# Mutating a minibinder against protein-glutamate methylesterase/protein-glutamine glutaminase 2

The target is protein-glutamate methylesterase/protein-glutamine glutaminase 2.

Target sequence: MNAKIKVLLVDDSAVVRQVLQQVLERDKNIEVIGAAADPIFAQLRMSKQWPDVIVLDVEMPRMDGITFLKKLMAERPTPVVMCSTLTSKGAQTSMKALAAGAVAVVAKPAVGVKEYLESAAGELIMEIKAAAKANMRNMPAATASAQSMALPAKFSADAVIPLRTGGVIAGANKIAALGTSTGGTQALEYVLTRLPRNCPGIVIVQHMPEKFTAAFAERLNSICELEILEAESGHQVAPGRALIAPGGKHMLLRRSGAQYFVEIMSGPPVNRHRPSVDVLFRSVAQAAGRNALGVIMTGMGDDGAKGLLEMRNAGALTIGQDERSCIVYGMPKEAAKIGAVTREISLERIPQCVLDMGASLTASAQRG

Starting binder sequence: SSFSSLLFSPKDLIKAYKEFKSKGGTDDDFLDFLRKLAEENPENFDEIEEFFEWIMFRLFLKEKQ

The predicted pose of the binder on its target:
């Protein structure tokens, strides 16, 4: 029998703490060992009994939750799941928390227990269980640019080098598809900040609620050389651009002649996720085939495993993040089990694999 | 509950708060006082936390819905 996951709740609302506690106690594998109104009271409770996972509210304006998180990560790294309302303000604060080392973000209750059980409670429980398995030693080191935080607005590639100047016309039809979940925001930041503007076009699913994907894309765009957008239907997939599937919807790759674009579609959750990595990867297998690189990265569960196998069967290169570098070695493990993964590589090698695919295309065009 | 918990009764905290406010202290300053008090009394912070929540609710009401 597995020991129960010890969870500490930190939220300034007594009603929210009560709803969360009642919801979590319904799961036989979770024990709420305390609930605190402020980081000071959380720290006092932790000194008596250290939790496996902390659920931390992002909407505590009179509380320094980011400072608490930074102190926690410096002294005794512990998995933290952020709990936030579905608002642009909550999303902005959640991005700061993810940058400071939180492993995931989920929606918090707006109403009572029954309504929460029908909406977001399943996602919360799933993220707590994933966080409990997180290897916190594998959090990517912050880059110097990530530490500066206040990068000036990135000069758009369109303002300097118009997209039409041949990136689409030059026959650059290689694309990369990335799928991530728990710990994925840190992994994606690591990869994307190390890619130059001439990398292949990228399509991304990060399991993340509605509203948060816009803030996540904005942050990545401000710290990357790439243009990073939350995807809209009709957005082209082109060198130097990465498109992030919007929370609450699915993203599909489509092809028109030599060009790729994305379509955003409503639909039910797939593998309990929306966006689903399987949906993206299947569409990539169909639209790009051998011209694609598929990369499945840190996260719990099996979303993306079957889609990556479909990509492999269509002739695409398929890579899984290795266990050593994963925060949560779940999705890559499941993909490897079914034969979807051609190679397992460390996080630090993923940027070069993306570049090598693009460089191979460039070298072929030069020869002629 | 121990002898120490009796030192932090709701009546004692209310009295300290009224005296603090009578000297011109702000609610935010008193919240900081409560944080320090909890740090200094790690065995007995539940009552301090409850009063902390009471102050937070008062601040919510003053912000005029």
């Amino acid at each position: 029998m597995n020991a129960k996951i010890k969870v500490l709740l930190v939220d300034d609302s007594a009603v929210v703490r009560q709803v969360l506690q009642q919801v979590l106690e319904r799961d036989k594998n979770i024990e709420v060992i305390g609930a605190a109104a402020d980081p000071i009271f959380a720290q006092l409770r932790m000194s008596k009994q250290w939790p496996d996972v902390i659920v931390l509210d992002v909407e505590m304006p009179r509380m320094d939750g980011i400072t608490f998180l930074k102190k926690l990560m410096a002294e005794r790294p512990t998995p933290v799941v952020m709990c936030s309302t579905l608002t642009s303000k909550g999303a902005q604060t959640s991005m700061k928390a993810l940058a400071a080392g939180a492993v995931a973000v989920v929606a918090k209750p707006a109403v009572g227990v029954k309504e929460y059980l029908e909406s977001a409670a399943g996602e919360l429980i799933m993220e707590i269980k994933a966080a409990a398995k997180a290897n916190m030693r594998n959090m990517p080191a912050a880059t110097a640019s990530a530490q500066s935080m206040a990068l000036p607005a990135k000069f758009s590639a369109d303002a300097v080098i118009p997209l039409r100047t041949g990136g689409v016309i030059a026959g650059a039809n290689k694309i990369a598809a990335l799928g991530t979940s728990t710990g994925g925001t840190q992994a994606l930041e690591y990869v994307l900040t190390r890619l130059p503007r001439n990398c292949p076009g990228i399509v991304i699913v990060q399991h993340m609620p509605e509203k948060f994907t816009a803030a996540f894309a904005e942050r990545l765009n401000s710290i990357c050389e790439l243009e990073i957008l939350e995807a809209e239907s009709g957005h082209q997939v082109a060198p130097g651009r990465a498109l992030i599937a919007p929370g609450g919807k699915h993203m599909l790759l489509r092809r028109s002649g030599a060009q790729y674009f994305v379509e955003i579609m409503s639909g039910p959750p797939v593998n309990r996720h929306r966006p689903s990595v399987d949906v993206l990867f299947r569409s990539v297998a169909q639209a790009a085939g051998r011209n694609a690189l598929g990369v499945i990265m840190t996260g719990m569960g099996d979303d993306g495993a079957k889609g990556l196998l479909e990509m492999r069967n269509a002739g695409a290169l398929t890579i899984g993040q290795d266990e050593r570098s994963c925060i949560v070695y779940g999705m890559p493990k499941e993909a490897a089990k079914i034969g979807a993964v051609t190679r397992e590589i460390s996080l630090e090698r993923i940027p070069q694999c993306v570049l090598d695919m693009g460089a191979s295309l460039t070298a072929s065009a030069q020869r002629g | 509950s121990s002898f120490s918990s009796l030192l932090f009764s709701p009546k004692d905290l209310i009295k300290a708060y009224k005296e603090f406010k009578s000297k011109g202290g702000t609610d935010d300053d008193f919240l900081d006082f409560l944080r320090k008090l909890a740090e200094e009394n790690p065995e007995n912070f539940d009552e301090i936390e409850e009063f902390f929540e009471w102050i937070m609710f008062r601040l919510f009401l003053k912000e005029k819905q």

All structures and binding changes described here are computed predictions, not experimental observations.

## The target helix around F41 and R45

Q: Step 1 makes P42D, F45W and D46E in the binder. Its P42 grazes target L44 and K48, its F45 rests against target F41, L44 and R45, and its D46 forms a salt bridge with target R45. Does the predicted grip weaken or strengthen?

A: It weakens greatly in the prediction, and the mutations are dropped. No reliable bound arrangement emerges. Tryptophan may be too bulky here, but the three effects cannot be separated.

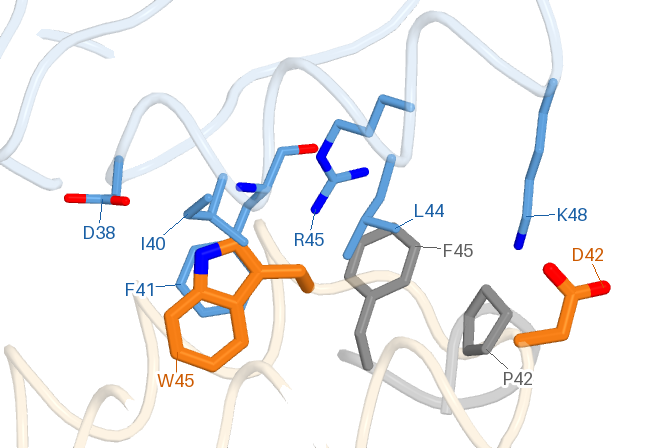
Binder mutations F45W and P42D are overlaid on the earlier pose near target F41, L44, R45 and K48, with old side chains gray, new ones orange and target residues blue. These views use one predicted model apiece and draw its polar contacts as dashes; a bond that most other predictions lack is treated as absent in the text.

Q: Step 2 combines K18E, D28Y and F45I. Binder K18 has no lasting target contact, D28 pairs with target R62, and F45 covers target F41, L44 and R45. Does predicted affinity improve?

A: No, predicted affinity drops sharply, so the starting design stays. The binder's placement becomes uncertain. Losing a charge pair and shrinking a hydrophobic contact could both contribute.

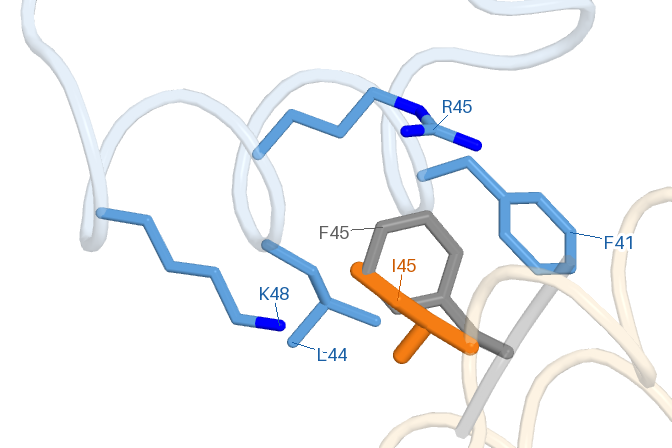
Binder mutation F45I is shown with target F41, L44, R45 and K48.

Q: Suppose step 3 makes only F45Q, replacing the binder ring that lies against target F41, L44 and R45. Which way would binding be expected to move?

A: Far downward, by prediction, and F45 is retained. The variant has no convincing docked position. A polar amide is probably a poor substitute for a ring that covers nonpolar surface.

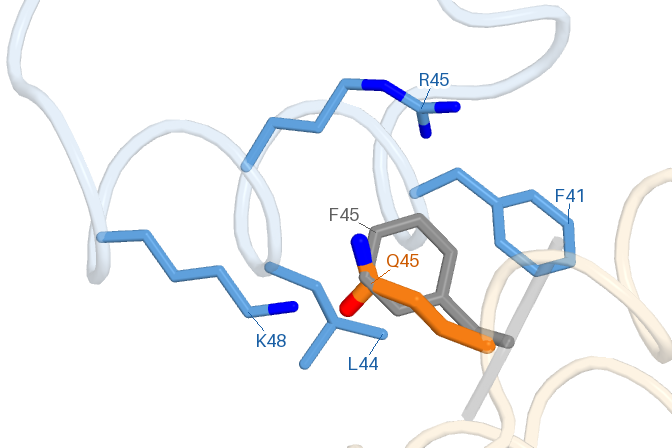
Binder mutation F45Q is shown with target F41, L44, R45 and K48.

## Target D38, I40, R62 and their neighbours

Q: Step 4 brings R35K, P42N and I48Y. Binder R35 lies against target D38 and I40, forms a salt bridge with that aspartate, and hydrogen-bonds to the backbone of target R62. Binder P42 skims target L44 and K48, while I48 meets target F41. What happens to predicted affinity?

A: Predicted affinity falls steeply, and none of the three is kept. No trustworthy complex results. Lysine may not reproduce arginine's reach and hydrogen bonds, or tyrosine may crowd target F41.

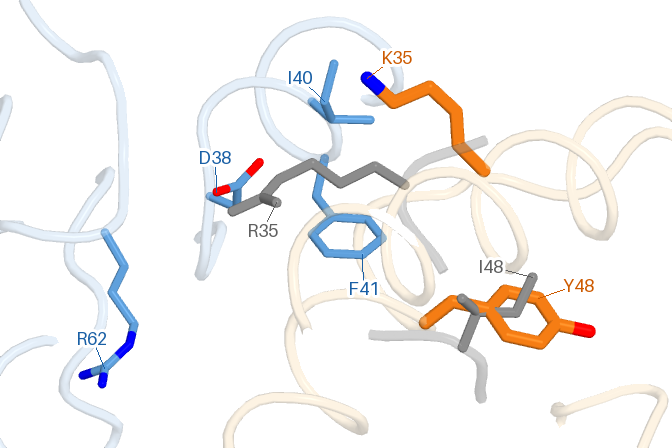
Binder mutations R35K and I48Y are overlaid on the earlier pose near target D38, I40, F41 and R62.

Q: Step 5 puts D28S, L31Q and R35F into the binder's second helix. D28 pairs with target R62, L31 brushes it, and R35 links its backbone to target D38 and I40. Is this set predicted to be deleterious to binding?

A: Yes, severely so in the model, and it is discarded. The binder finds no definite seat. Removing the charged partners of both target R62 and D38 is a plausible cause.

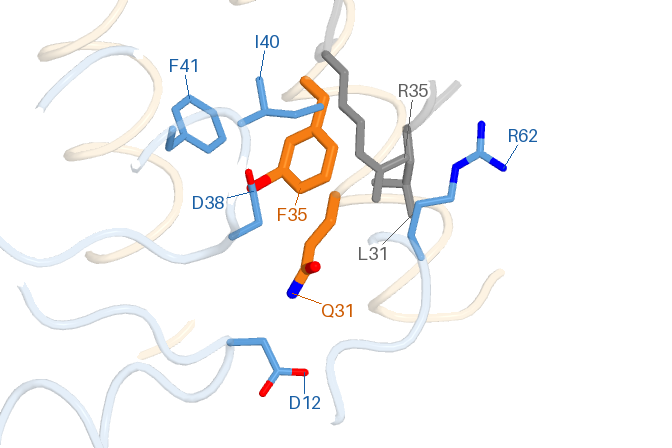
Binder mutations R35F and L31Q appear with target D38, I40, F41 and R62.

Q: Step 6 makes A38I, E39I and E49Q. Binder A38 touches target F41, and E39 touches target I40. Binder E49 hydrogen-bonds to the backbone of target A37, leans on target F41 and pairs with target R45. Is this variant expected to bind better or worse?

A: Much worse, as computed, leaving the start as the best design so far. Its new contacts cannot be read with confidence. Added bulk and the loss of two negative charges are both possible causes.

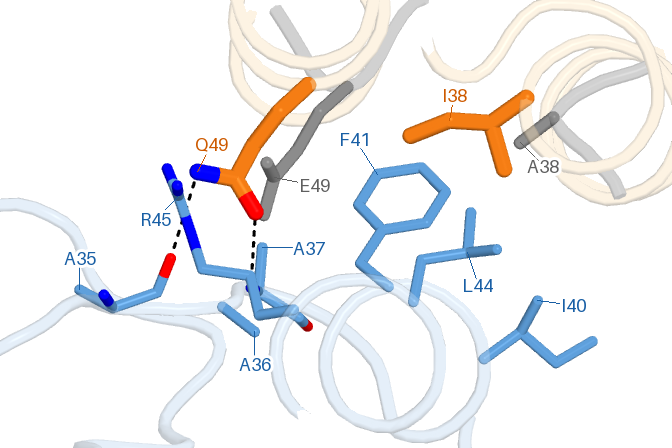
Binder mutations E49Q and A38I appear with target A37, I40, F41, L44 and R45.

## Target R17 and the stretch from A35 to R45

Q: Step 7 makes E53D in the binder's third helix, where E53 forms a salt bridge with target R17 and touches target A37. Does this weaken or strengthen the predicted grip?

A: It strengthens the predicted grip greatly, and E53D is carried forward. D53 keeps the salt bridge but gives up target A37, which binder F52 now contacts. Aspartate offers the same charge on a side chain one carbon shorter, which may let the neighbouring ring settle closer.

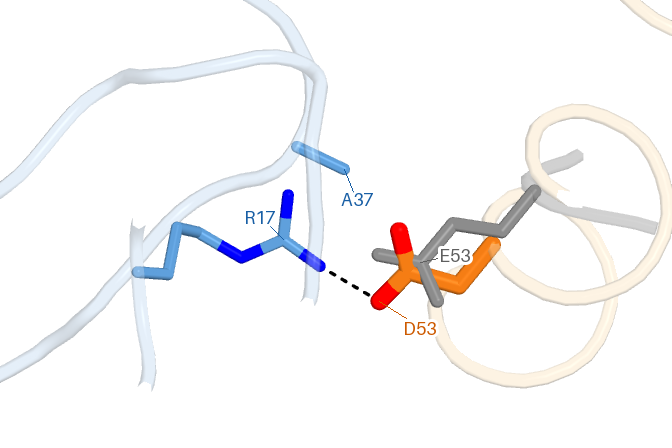
Binder mutation E53D is shown with target R17 and A37.

Q: Step 8 adds K21L, F45I and E49Q to the E53D design. Binder K21 makes no regular target contact, F45 covers target F41, L44 and R45, and E49 engages target A37, F41 and R45. Does predicted affinity improve?

A: No, predicted affinity is about steady, and the set is not adopted. Binder L21 stays off the target, and I45 keeps the ring's partners. Q49 hydrogen-bonds to the backbone of target A35 and A37, nestles against target A36, A37 and F41, and replaces the salt bridge to target R45 with a hydrogen bond.

Elsewhere, binder R35, E39 and D53 gain contact with target M63, L44 and A14, respectively. However, binder R35 and F52 stop packing against target D38, and R35 loses its bond to the backbone of target R62. The gains and losses may cancel.

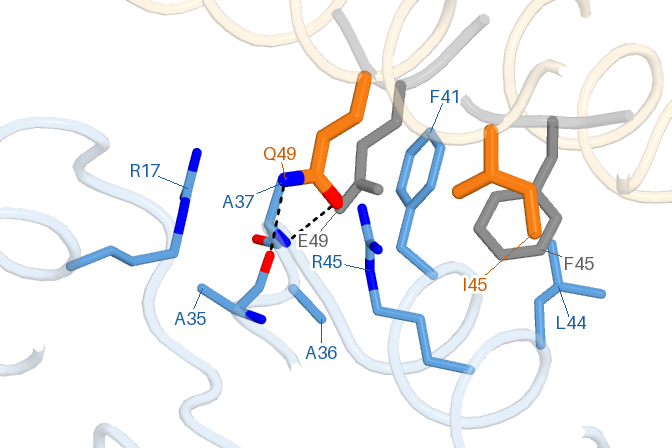
Binder mutations E49Q and F45I appear with target A35, A36, A37, F41, L44 and R45.

Q: In step 9, the best design so far acquires D12G, E39L and E49Q. Binder D12 has no stable target contact, E39 touches target I40, and E49 meets target A37, F41 and R45. Which way would modelled binding move?

A: Steeply downward, according to the model, so these mutations are set aside. No dependable binding mode appears. Glycine may loosen the binder's first helix, though either interface mutation could also be responsible.

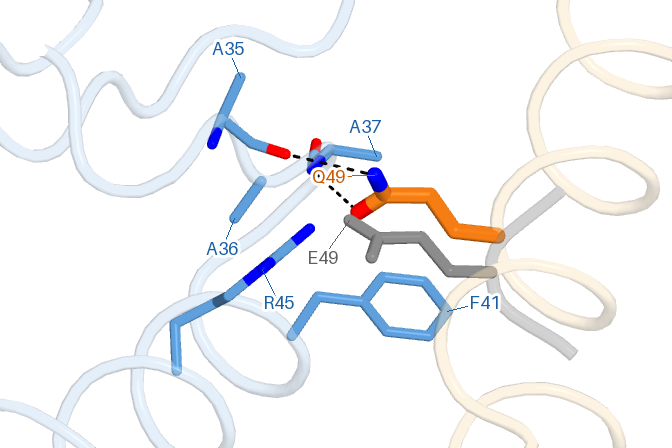
Binder mutation E49Q is shown with target A35, A36, A37, F41 and R45.

Q: Step 10 isolates E49Q, neutralizing the binder glutamate that pairs with target R45 and contacts target A37 and F41. What does this do to predicted affinity?

A: It reduces predicted affinity heavily, and E49 stays. The complex is too uncertain to interpret. The missing salt bridge cannot be the whole explanation, because step 8 tolerates its loss. Glutamine may need the smaller isoleucine at binder position 45 to reach the target backbone.

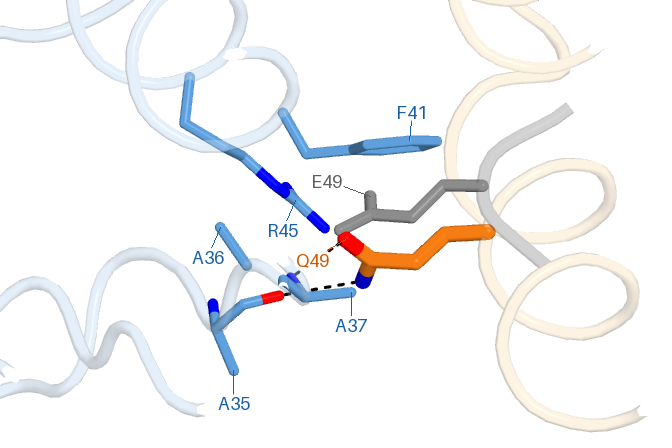
The lone binder mutation E49Q appears with target A35, A36, A37, F41 and R45.

Q: Step 11 isolates F45I, at the binder position covering target F41, L44 and R45. Is it predicted to be deleterious?

A: Yes, it is strongly deleterious to computed binding and is not kept. I45 still touches target F41 and L44 but no longer target R45, which may explain part of the drop. F45I and E49Q are thus each costly alone yet tolerated together in step 8. They probably compensate for each other, assuming K21L matters little.

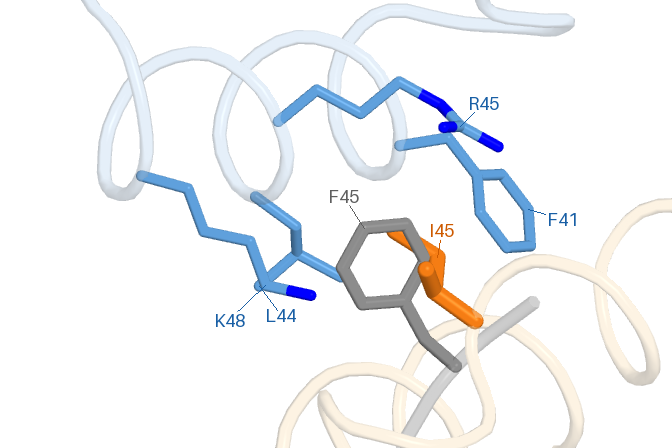
The lone binder mutation F45I appears with target F41, L44, R45 and K48.

## Target R62 and the end of the binder's third helix

Q: Step 12 makes L31E, I48L and E63L. Binder L31 lightly touches target R62, I48 sits against target F41, and E63 forms a salt bridge with target R62. Is predicted binding better or worse than for the best design so far?

A: Predicted binding is far worse, and the set is dropped. The model cannot place the binder reliably. The new glutamate may fail to replace the lost one or may disturb the fold, and leucine may fit target F41 less well.

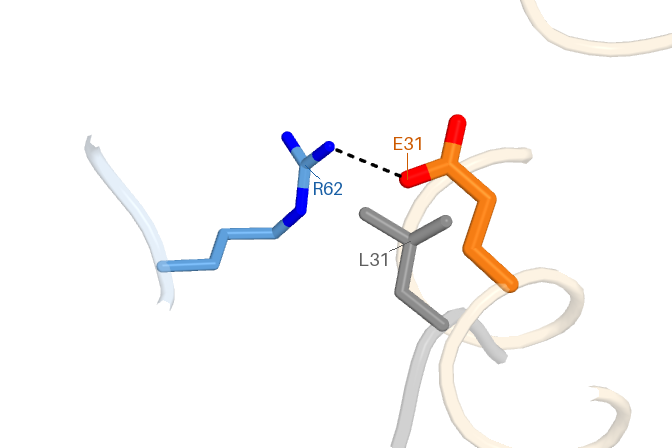
Binder mutation L31E is shown with target R62.

Q: Step 13 makes R58Q, changing a binder arginine with no persistent target contact. Does the modelled grip weaken or strengthen?

A: Neither: the modelled grip is essentially unchanged, and R58 remains. Q58 also stays clear of the target, which probably explains the tolerance. Binder F52 picks up a contact with target M63 without evident benefit.

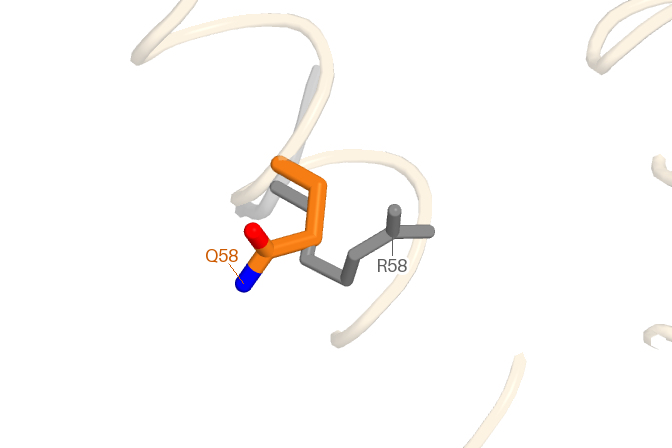
Binder mutation R58Q is shown, with no target residue near enough to draw.

## Around target F41 and L44

Q: Step 14 combines E39V, F45I and E49Q. Binder E39 rests on target I40, F45 covers target F41, L44 and R45, and E49 engages target A37, F41 and R45. Does predicted affinity improve?

A: Yes, predicted affinity improves, and all three join E53D. V39 contacts target L44 instead of I40, while I45 covers target F41, L44 and R45. Q49 again hydrogen-bonds to target R45 and the backbone of target A35 and A37, lying against target A36, A37 and F41. As in step 8, binder R35 and F52 lose their packing with target D38, and R35 its bond to target R62.

This variant differs from step 8 only in having E39V and lacking K21L. That suggests valine supplies the advantage, perhaps because a compact nonpolar side chain suits the target leucine.

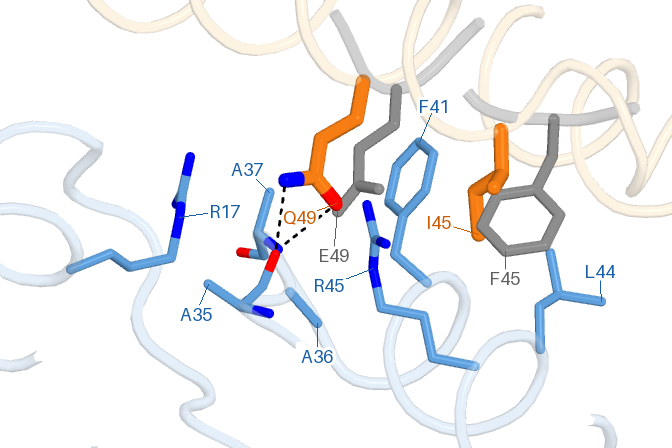
Binder mutations E49Q and F45I are shown with target A35, A36, A37, F41, L44 and R45.

Q: Suppose step 15 gives the best design so far A38V, enlarging a binder alanine that touches target F41. Which way would binding be expected to move?

A: Upward, the model predicts, and A38V is kept. V38 reaches both target F41 and L44. Binder R35 regains its bond to the backbone of target R62, and F52 again meets target D38. Valine's extra methyl groups probably fill spare room beside the hydrophobic patch.

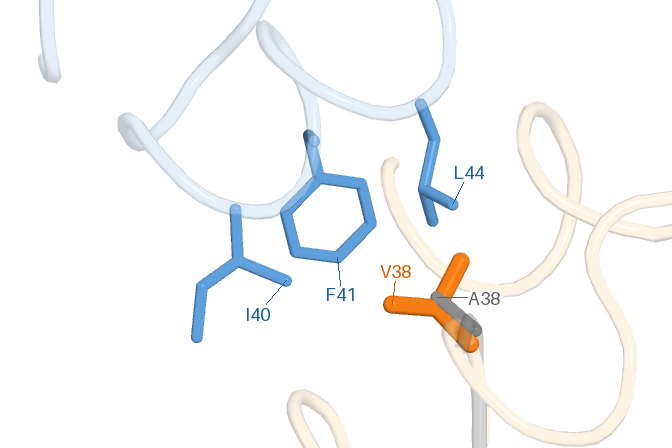
Binder mutation A38V is shown with target I40, F41 and L44.

Q: Step 16 makes E50A, at a binder position next to Q49 that has no consistent target contact. What does it do to predicted affinity?

A: It leaves predicted affinity about the same and is not adopted. A50 does not engage the target either, so this side chain seems dispensable. Binder R35 loses its bond to the backbone of target R62 at no clear cost.

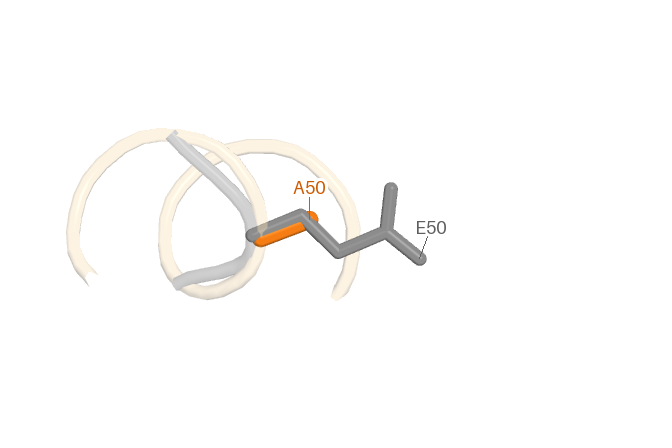
Binder mutation E50A is shown, with no target residue close enough to include.

## The interface as a whole

The best design overall comes from step 15 and carries A38V, E39V, F45I, E49Q and E53D. It has a confidently modelled interface and is predicted to bind far better than the start.

Final binder sequence: SSFSSLLFSPKDLIKAYKEFKSKGGTDDDFLDFLRKLVVENPENIDEIQEFFDWIMFRLFLKEKQ

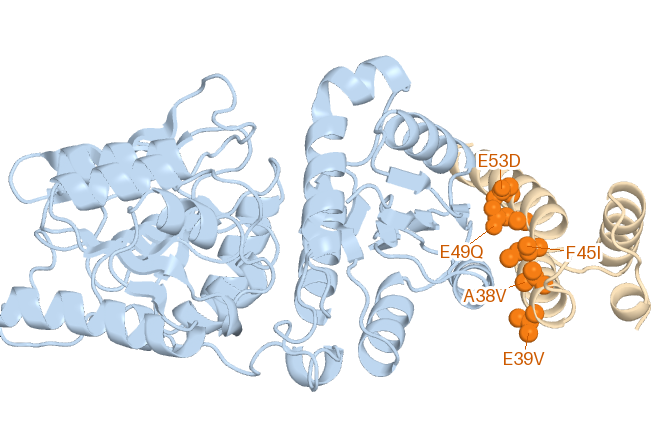
The final complex shows the target in pale blue and the binder in pale orange, with side chains that differ from the start as orange spheres.

The predictions favor compact hydrophobic side chains around target F41 and L44. Binder V38 and I45 touch both, while I48 and F52 also meet target F41. Valine appears useful at binder position 39, although its contact with target L44 is not evident in the final model.

At binder position 49, they favor a glutamine that hydrogen-bonds to the target backbone, but only alongside I45. At position 53, they strongly favor aspartate over glutamate opposite target R17. The final design also retains salt bridges from binder R35 to target D38, D46 to target R45, and D28 and E63 to target R62. These binder residues are mutated only in groups, all unfavorable, so their individual worth is uncertain.

The predictions argue against glutamine at binder position 45 and against making F45I or E49Q alone. More tentatively, they discourage larger aromatics beside target F41 and removing the charged partners of target D38 and R62.